Nanobody design against ribosomal protein uL23

The target is uL23, a protein of the large ribosomal subunit, from Buchnera aphidicola. The site spans helices, strands and loops, with a largely hydrophobic patch next to a stretch rich in basic residues.

Target sequence: MISEERLLKILLSPHVSEKTSISMEKFNTVVLKVLNNATKYEIKYAVKKIFDVDVDSIKTLKVKGKKKRQSNRIIQRSHWKKAYIKVKKGCNLDFIGNTE

Starting nanobody: QVQLQESGGGLVMTGGSLRLSCAVSGRGITIIQMAWFRQAPGKEREFVSGMFMAEGITYSADSVKDRFTISRDKTKNTVYLQMNSLKPEDTAVYYCAAVVEDLDLDDEDDAISVYWGQGTQVTVSS

This is the structural model for those sequences.
């Protein structure tokens, strides 16, 4: 079982841009920033549990964390994973579009 | 280090409204998400509503998305849960949670941690 804390940690942020909006409409694909050590199973579970959508497939890409200068040091931000999540046709995608 | 303080709970009649608040304090943190959970007696804690803080994008459980709205005060690290059209089934302890990224100055994986508030009781009477 995946804990509530793990579920929250997995889904870090949506990746919204003009290109991702086109991908959602044409290919039913949502792009999310996820935890670096998240497995495809965990991502699928979290998306279904939190957003209540069925996932068709998941592709992931590791992204190196950005370096940041802090005082006299350069620090490495956490690596993360970009998840391309294809949802089943006909699923409601409104959950990503809501903005405060 | 990171402290969450909920407020705004109380007793309300069916059909009524309440607004919960959650203030987050801490130094040197990046808040990735804020979320509300609730736990009714004898049940598991369940997700209610959340927000991706950088994007301002919100999401909510289907059972409440037409009635509950998460929002924030951008000048403070504070999120709100506006609860409308309350039902007896909404009676629970409501918890605020924050997903934070603490930068490690030395080398390790930056911690992604979840912090919880103490909870605030919401009781909906008929």
């Amino acid at each position: 079982m995946i804990s509530e804390e793990r579920l929250l940690k997995i889904l870090l942020s949506p990746h919204v841009s003009e290109k991702t909006s086109i991908s959602m409409e044409k290919f039913n694909t949502v792009v999310l920033k996820v935890l670096n050590n998240a497995t495809k199973y965990e991502i699928k579970y979290a998306v279904k549990k939190i957003f209540d959508v069925d996932v068709d497939s998941i592709k992931t890409l590791k992204v190196k964390g950005k370096k940041k200068r802090q005082s006299n040091r350069i620090i490495q931000r956490s690596h993360w994973k970009k998840a391309y999540i294809k949802v089943k046709k006909g699923c409601n995608l409104d959950f990503i579009g809501n903005t405060e | 280090q990171v402290q969450l303080q909920e407020s705004g709970g109380g007793l309300v009649m069916t059909g009524g409204s309440l607004r919960l608040s959650c203030a987050v304090s801490g130094r040197g943190i990046t808040i990735i998400q804020m979320a509300w959970f609730r736990q009714a007696p004898g049940k598991e804690r369940e997700f209610v509503s959340g927000m991706f803080m950088a994007e301002g994008i919100t999401y909510s459980a289907d059972s409440v998305k037409d009635r509950f709205t998460i929002s924030r005060d951008k000048t403070k690290n504070t999120v709100y849960l506006q609860m409308n059209s309350l039902k007896p089934e909404d009676t629970a302890v409501y918890y605020c949670a924050a997903v934070v990224e603490d930068l490690d100055l030395d080398d390790e994986d930056d911690a992604i941690s979840v912090y919880w508030g103490q909870g605030t009781q919401v009781t909906v009477s008929s």

Numbering is sequential along each chain, not by an antibody scheme. Substitutions are always in the binder, and target residues are marked as such. All structures and outcomes here are computed predictions, untested by experiment. Each step is compared with the baseline, the best design up to that point.

The first step is A35M+F52H. In CDR1, A35 grazes target L8, while F52 in CDR2 packs against target L12, S13, P14 and F51. Predicted binding is weaker, and the baseline stays. The variant has no reliable pose. A polar histidine may suit that hydrophobic patch poorly, or methionine may crowd target L8.

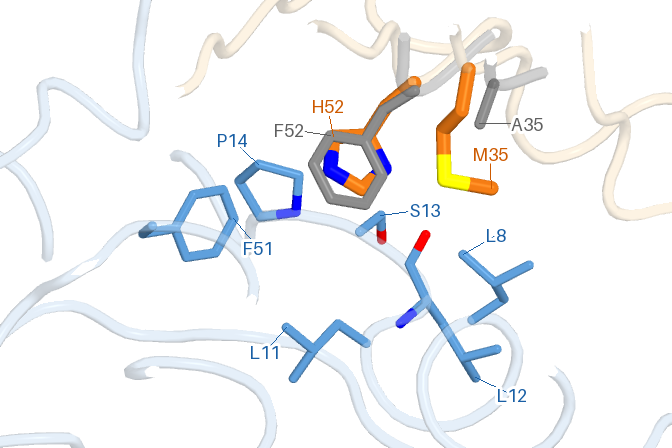
F52H and A35M near target L8, L12, P14 and F51, with old side chains in gray, new ones in orange and target residues in blue. These views use one predicted model apiece and draw its polar contacts as dashes; the text goes by what most predictions agree on, which may be fewer bonds.

A35D+D110E changes the same alanine beside target L8 and a CDR3 aspartate with no steady contact. The predicted effect is strongly negative, with no dependable pose, and neither is kept. A charge next to a leucine seems a likelier cause than lengthening an existing acid.

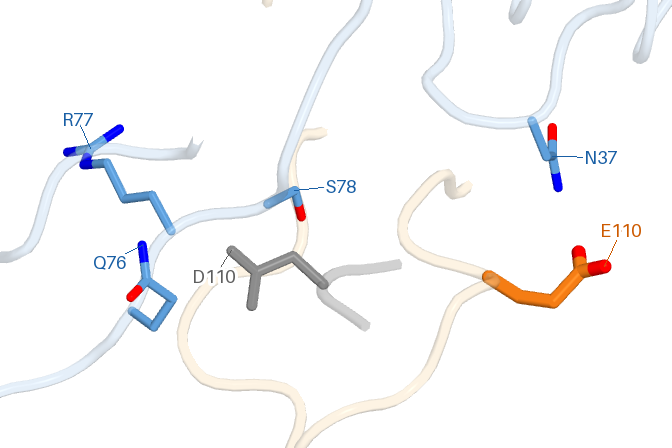
D110E, laid onto the baseline pose, near target Q76, R77 and S78.

Next is E55R+T58Y+S113A. In CDR2, E55 brushes target S13, P14 and T99, and T58 makes a backbone hydrogen bond with target N98. S113 in CDR3 just reaches target K9. Predicted binding is about unchanged, so the baseline stays. Y58 keeps the bond, which needs no particular side chain, and packs on target N98 and T99, while R55 and A113 make only glancing contact. Binder Q33 loses its hydrogen bond to target L8, perhaps offsetting the added packing.

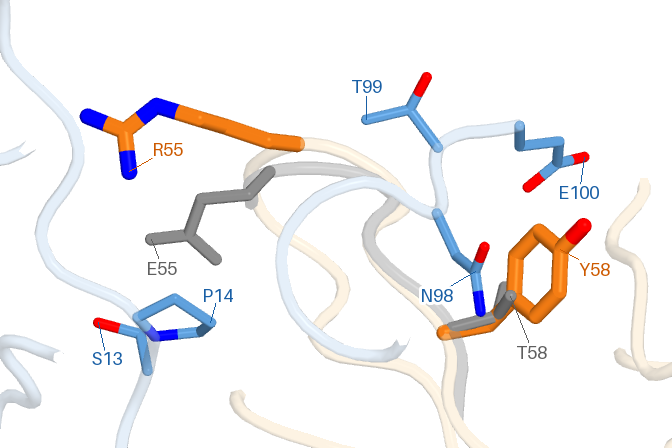
T58Y and E55R near target P14, N98 and T99.

I32M+I112E replaces a CDR1 isoleucine resting on target L12 and a CDR3 isoleucine that packs on target K9 and L35, its backbone hydrogen-bonded to that lysine. This variant is far less likely to bind, by the model, and is dropped. No pose is trustworthy. Glutamate might seem a partner for lysine, but the position probably needs nonpolar packing more.

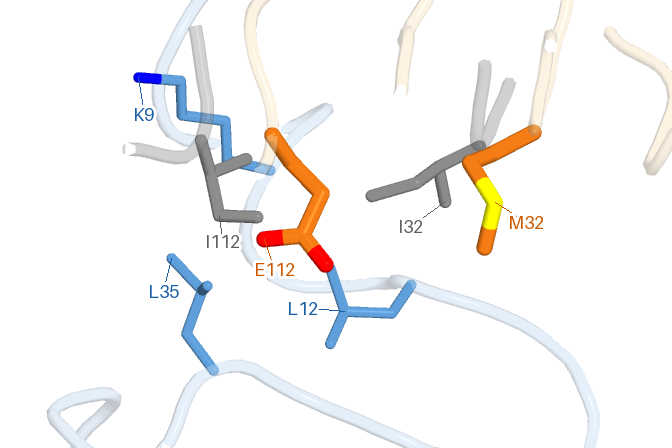
I112E and I32M near target K9, L12 and L35.

In E55V+I57F+D104F, the old E55 lightly touches target S13, P14 and T99, I57 packs on target P14 and I96, and D104 in CDR3 has no stable partner. Predicted binding is stronger, and this becomes the baseline. V55 now packs on target P14, F57 moves onto target F51, and F104 grazes target Q70 and I75. Better hydrophobic coverage plausibly outweighs the loss of binder Q33's bond to target L11 and of some contacts with target E100.

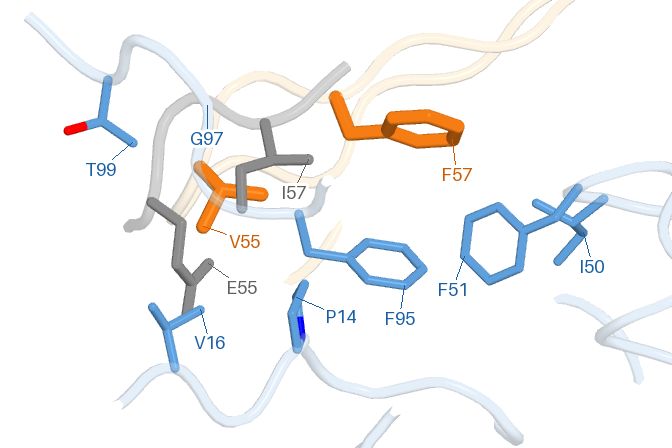
I57F and E55V near target P14, F51 and F95.

Y59D+E101N+V114I touches separate parts of the site. Y59 in CDR2 lies against target I50. In CDR3, E101 forms a salt bridge with target R77 and a hydrogen bond to the backbone of target S78, and V114 packs on target E5 and K9. Predicted binding is much weaker, no convincing pose emerges, and the baseline stands. Putting an acid against an isoleucine and removing a charge pair could each be costly.

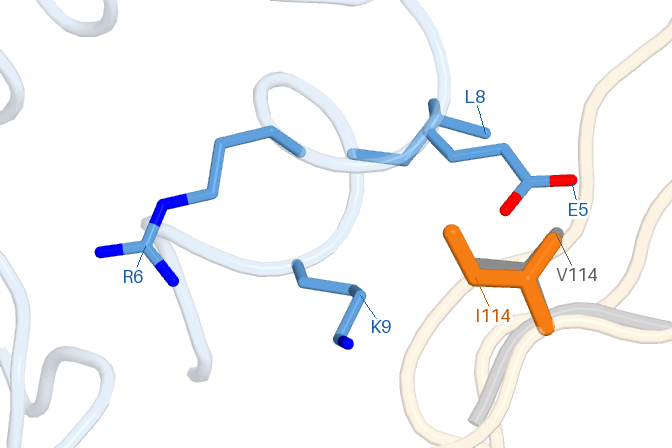
V114I, laid onto the baseline pose, near target E5, L8 and K9.

F52H+G56A alters F52, now packed on target L11, L12 and I50, and a CDR2 glycine that skims target T99. The model rates binding as far less likely and cannot place the variant confidently, so it is discarded. Histidine has now done poorly with different partners, which casts suspicion on it, though the loop may also need glycine's flexibility.

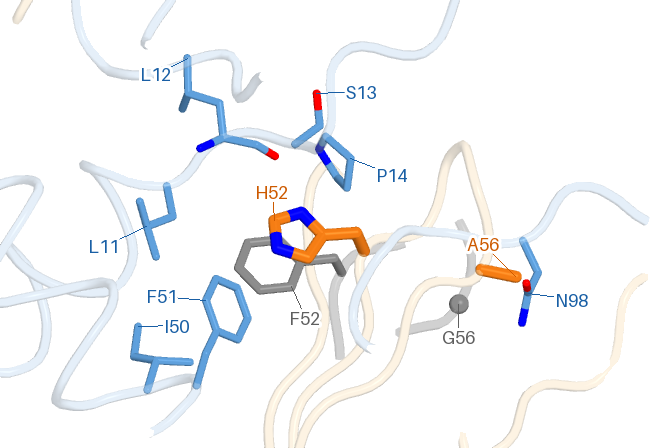
F52H and G56A near target L11, L12, I50 and N98.

The following step is F52Y+F57I+V99R+D110Q. F52 sits on target L11, L12 and I50, F57 on target F51, and V99 in CDR3 on target L8, while D110 now has a salt bridge to target K9. The predicted effect is large and negative, and nothing carries forward. Without a reliable pose the causes cannot be separated, but a bulky, charged arginine against a leucine is an obvious suspect.

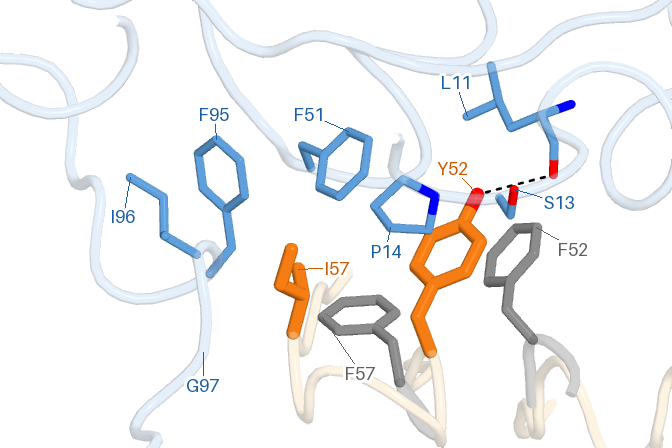
F52Y and F57I near target L11, P14, F51 and F95.

V55L+L103R+F104L+I112A changes V55 on target P14 and several CDR3 residues: L103 on target I75, F104 at the edge of target Q70 and I75, and I112 on target K9 and L35. Predicted binding is weaker, so the baseline is retained. L55 still packs on the proline, but R103 and L104 have no steady contacts, and A112 only brushes target K9 and L12. The likely cost is lost nonpolar packing along CDR3.

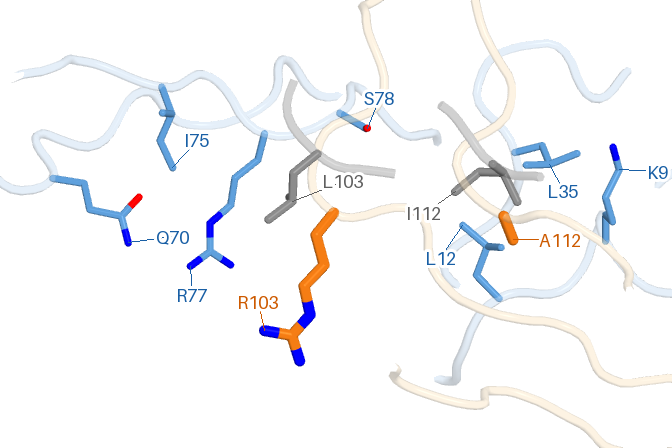
I112A and L103R near target K9, L35, I75 and R77.

With F57D+F104V+A111S+I112R, the residues replaced are F57 against target F51, F104 grazing target Q70 and I75, A111 against target S78, and I112 against target K9 and L35. The design is much less likely to bind, by the model, and is set aside with no credible pose. Charges replace hydrophobic side chains at 57 and 112, and the arginine may also repel target K9.

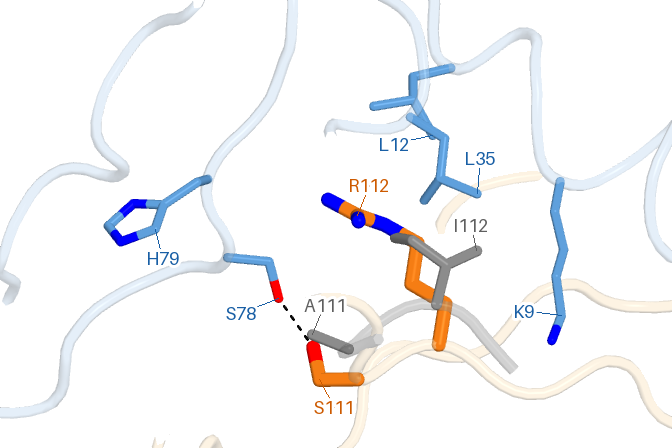
I112R and A111S near target K9, L35 and S78.

V55N+F57I+V100T+F104D starts from V55 on target P14, F57 on target F51, F104 just touching target Q70 and I75, and V100, a CDR3 residue without steady contact. The predicted effect is negative, and the baseline holds. N55 barely reaches the proline, I57 shifts from target F51 to target P14, D104 only skims target Q70, and T100 finds no partner. This largely undoes the hydrophobic character introduced by E55V+I57F+D104F, supporting that set as a group.

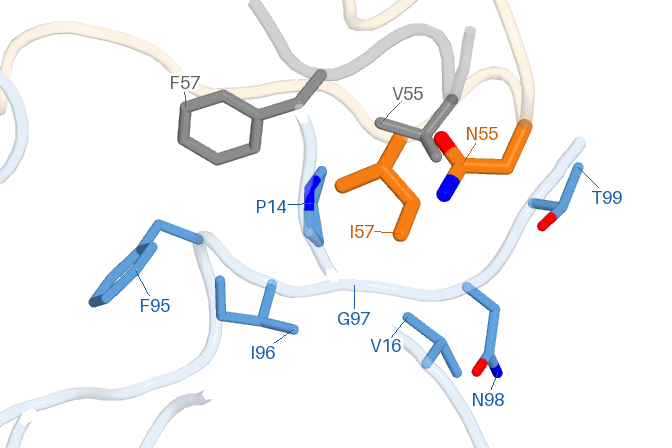
F57I and V55N near target P14, F95 and T99.

Y59E+E101S+F104D replaces the tyrosine on target I50, the glutamate bonded to target R77 and S78, and the phenylalanine near target Q70 and I75. Predicted binding is far weaker, with no settled pose, and the variant is dropped. Again an acid at 59 comes with a neutral residue at 101, so either or both may be responsible.

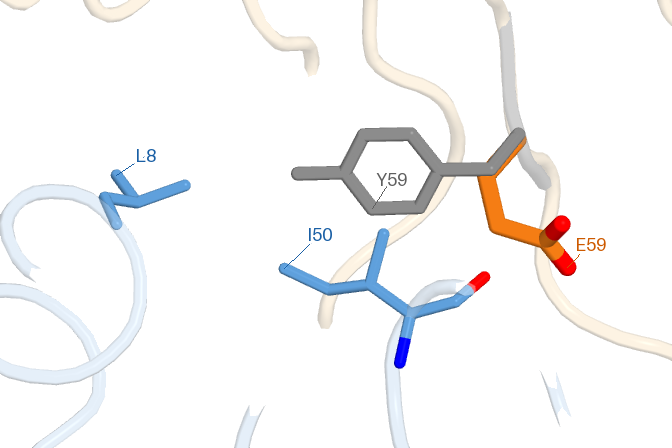
Y59E, laid onto the baseline pose, near target L8 and I50.

G28N+T30I is confined to CDR1, where G28 lightly contacts target Q70 and T30 lightly contacts target R77. The variant is more likely to bind, by the model, and becomes the baseline. N28 hydrogen-bonds to target Q70, and I30 packs on target R77. The gain probably comes from side chains that reach further, an amide pairing with glutamine and a hydrocarbon lying along arginine.

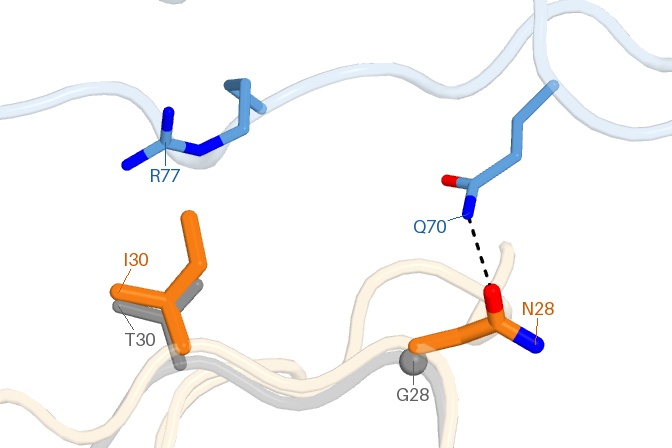
T30I and G28N near target Q70 and R77.

Then comes I32E+A54S+V100I+D106E. I32 packs on target L12, A54 in CDR2 brushes target S13, V100 has no steady contact, and D106 in CDR3 forms a salt bridge with target R73. The predicted effect is positive, and all are carried forward. E32 keeps the leucine contact and adds a salt bridge to target K33, while E106 preserves the bridge to target R73. S54 and I100 touch little or nothing. Binder Q33 regains its bond to target L11, though I30 leaves target R77. The new charge pair is a plausible contributor, with glutamate's methylene groups still covering the leucine.

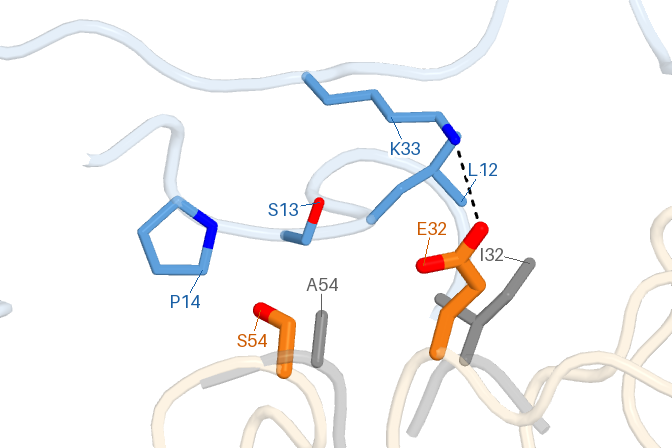
I32E and A54S near target L12, S13 and K33.

F57M+E101D changes a ring now packed on target F51, L93 and F95, and the glutamate that packs and pairs with target R77 while hydrogen-bonding to target S78. Predicted binding is weaker, and the baseline is kept. M57 still packs, on target P14, F51, F95 and I96. D101 keeps the serine bonds but loses the arginine, which binder E32 picks up, and binder E106 loses target R73. Aspartate may be too short, and methionine a poorer match for the target's aromatic rings.

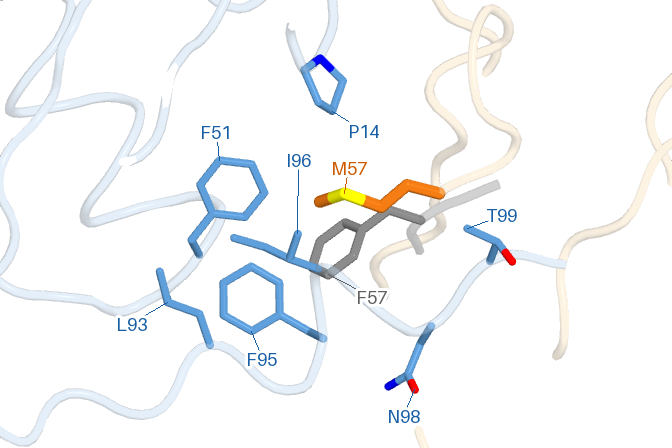
F57M near target P14, F51, F95 and I96.

F52D+F104W substitutes F52, which covers target L11, L12, S13, P14 and F51, and F104, now packed on target I75. The predicted effect is strongly negative. No pose can be trusted, and the baseline is unchanged. Burying a carboxylate in the hydrophobic patch is the likelier problem, although tryptophan's bulk is not ruled out.

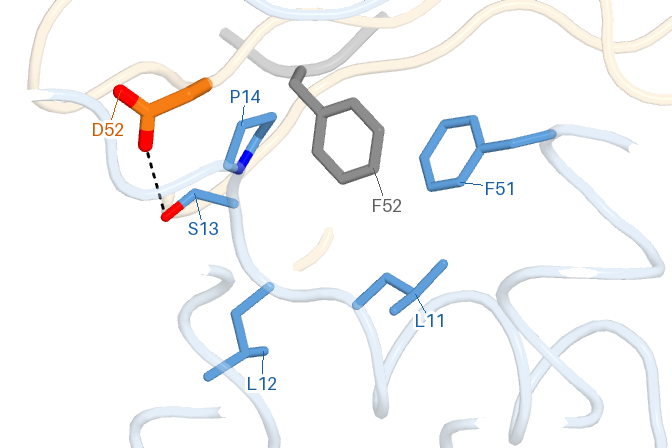
F52D near target L11, L12, P14 and F51.

L105K+E108S falls in CDR3, where L105 has no stable contact and E108 grazes target Q76. Predicted binding is stronger, making this the baseline. Neither new side chain contacts the target steadily, but neighboring binder E106 now packs on target Q76 and makes hydrogen bonds involving the backbone with target Q76 and S78. The effect appears indirect, perhaps through the shape of this acidic loop.

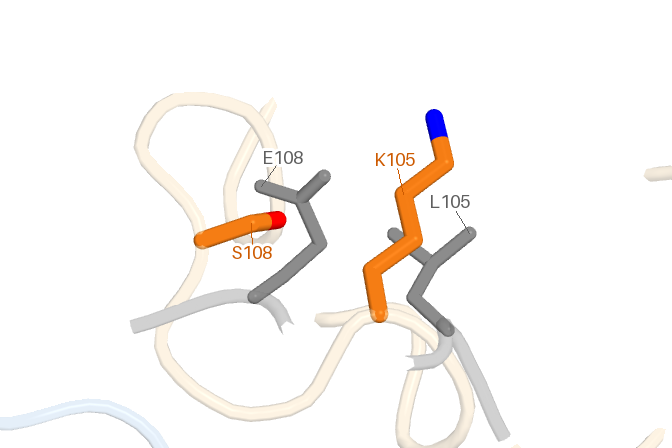
E108S and L105K, with no target residue close enough to be drawn.

In N28Q+S54Y+V99I+I112T, the old N28 hydrogen-bonds to target Q70, S54 skims target S13 and P14, V99 packs on target L8 and K9, and I112 on target L12, L35 and S78. By the model, the variant is far less likely to bind, and it is rejected. With no dependable pose, the reason is uncertain. Threonine offers less nonpolar surface at 112, and the larger side chains at 54 and 99 may not fit.

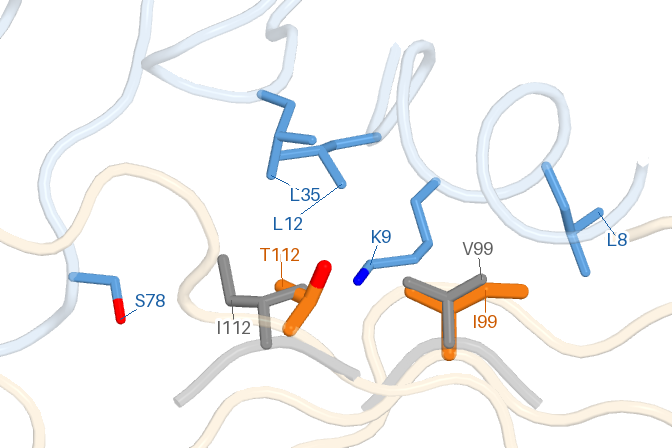
I112T and V99I near target L8, K9, L12 and L35.

F52L+A97W replaces F52, spread over target L11, L12, S13, P14, I50 and F51, and A97, which just touches target L8 from the base of CDR3. Predicted binding is much weaker, and the baseline stays. L52 retains only target P14 and F51. W97 packs on target E5, L8 and K9, but binder A35, F37 and G56 lose contacts as framework F47 gains them. Leucine probably covers too little of the patch, and tryptophan may shift the whole interface.

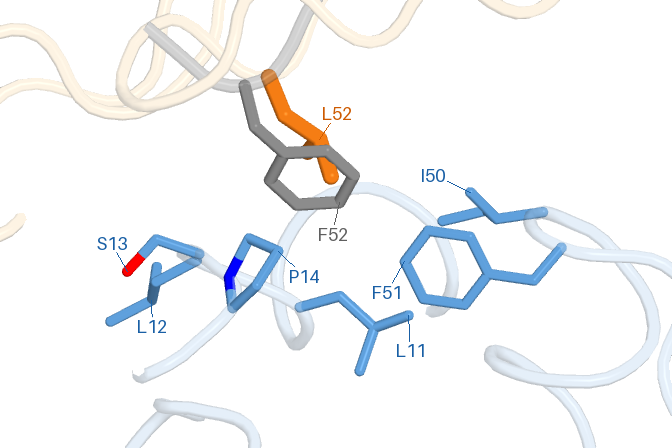
F52L near target L11, L12, P14, I50 and F51.

The best design overall is the baseline reached with L105K+E108S. It carries G28N+T30I+I32E+A54S+E55V+I57F+V100I+D104F+L105K+D106E+E108S. Its predicted binding is far stronger than that of the starting design, and its interface is modelled with confidence.

Final nanobody: QVQLQESGGGLVMTGGSLRLSCAVSGRNIIIEQMAWFRQAPGKEREFVSGMFMSVGFTYSADSVKDRFTISRDKTKNTVYLQMNSLKPEDTAVYYCAAVIEDLFKEDSDDAISVYWGQGTQVTVSS

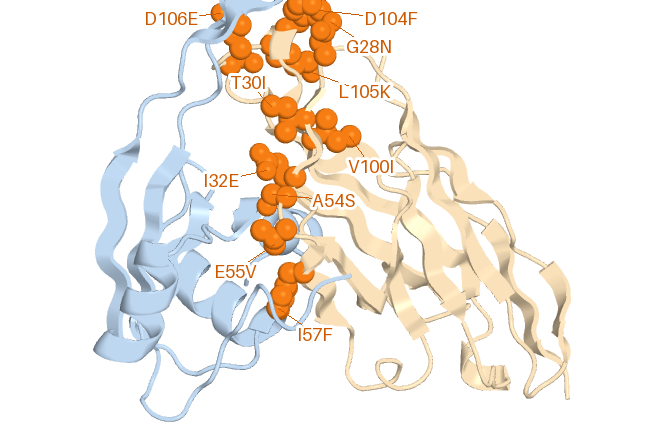
The final complex, with the target in pale blue, the binder in pale orange and side chains that differ from the start as orange spheres.

The predictions favor hydrophobic coverage at the center of this site, though substitutions always came in groups and individual roles are inferred. Binder F52 spans target L11 to P14, I50 and F51, flanked by V55 on target P14, an aromatic F57 on target F51 and F95, and Y59 on target I50. Compact A35 and V99 suit target L8, while I112 covers target L12 and L35, and L103 covers target I75. Around these, the predictions favor polar side chains with enough reach: glutamate at binder 101 for target R77 and S78, glutamate at 32 for target K33, and asparagine at 28 for target Q70. CDR3 positions that face no target residue may still matter. What the predictions disfavor is replacing binder F52 or I112, even with similar residues, adding bulk or charge beside target L8, placing acids at binder 57 or 59, and shortening or neutralizing E101.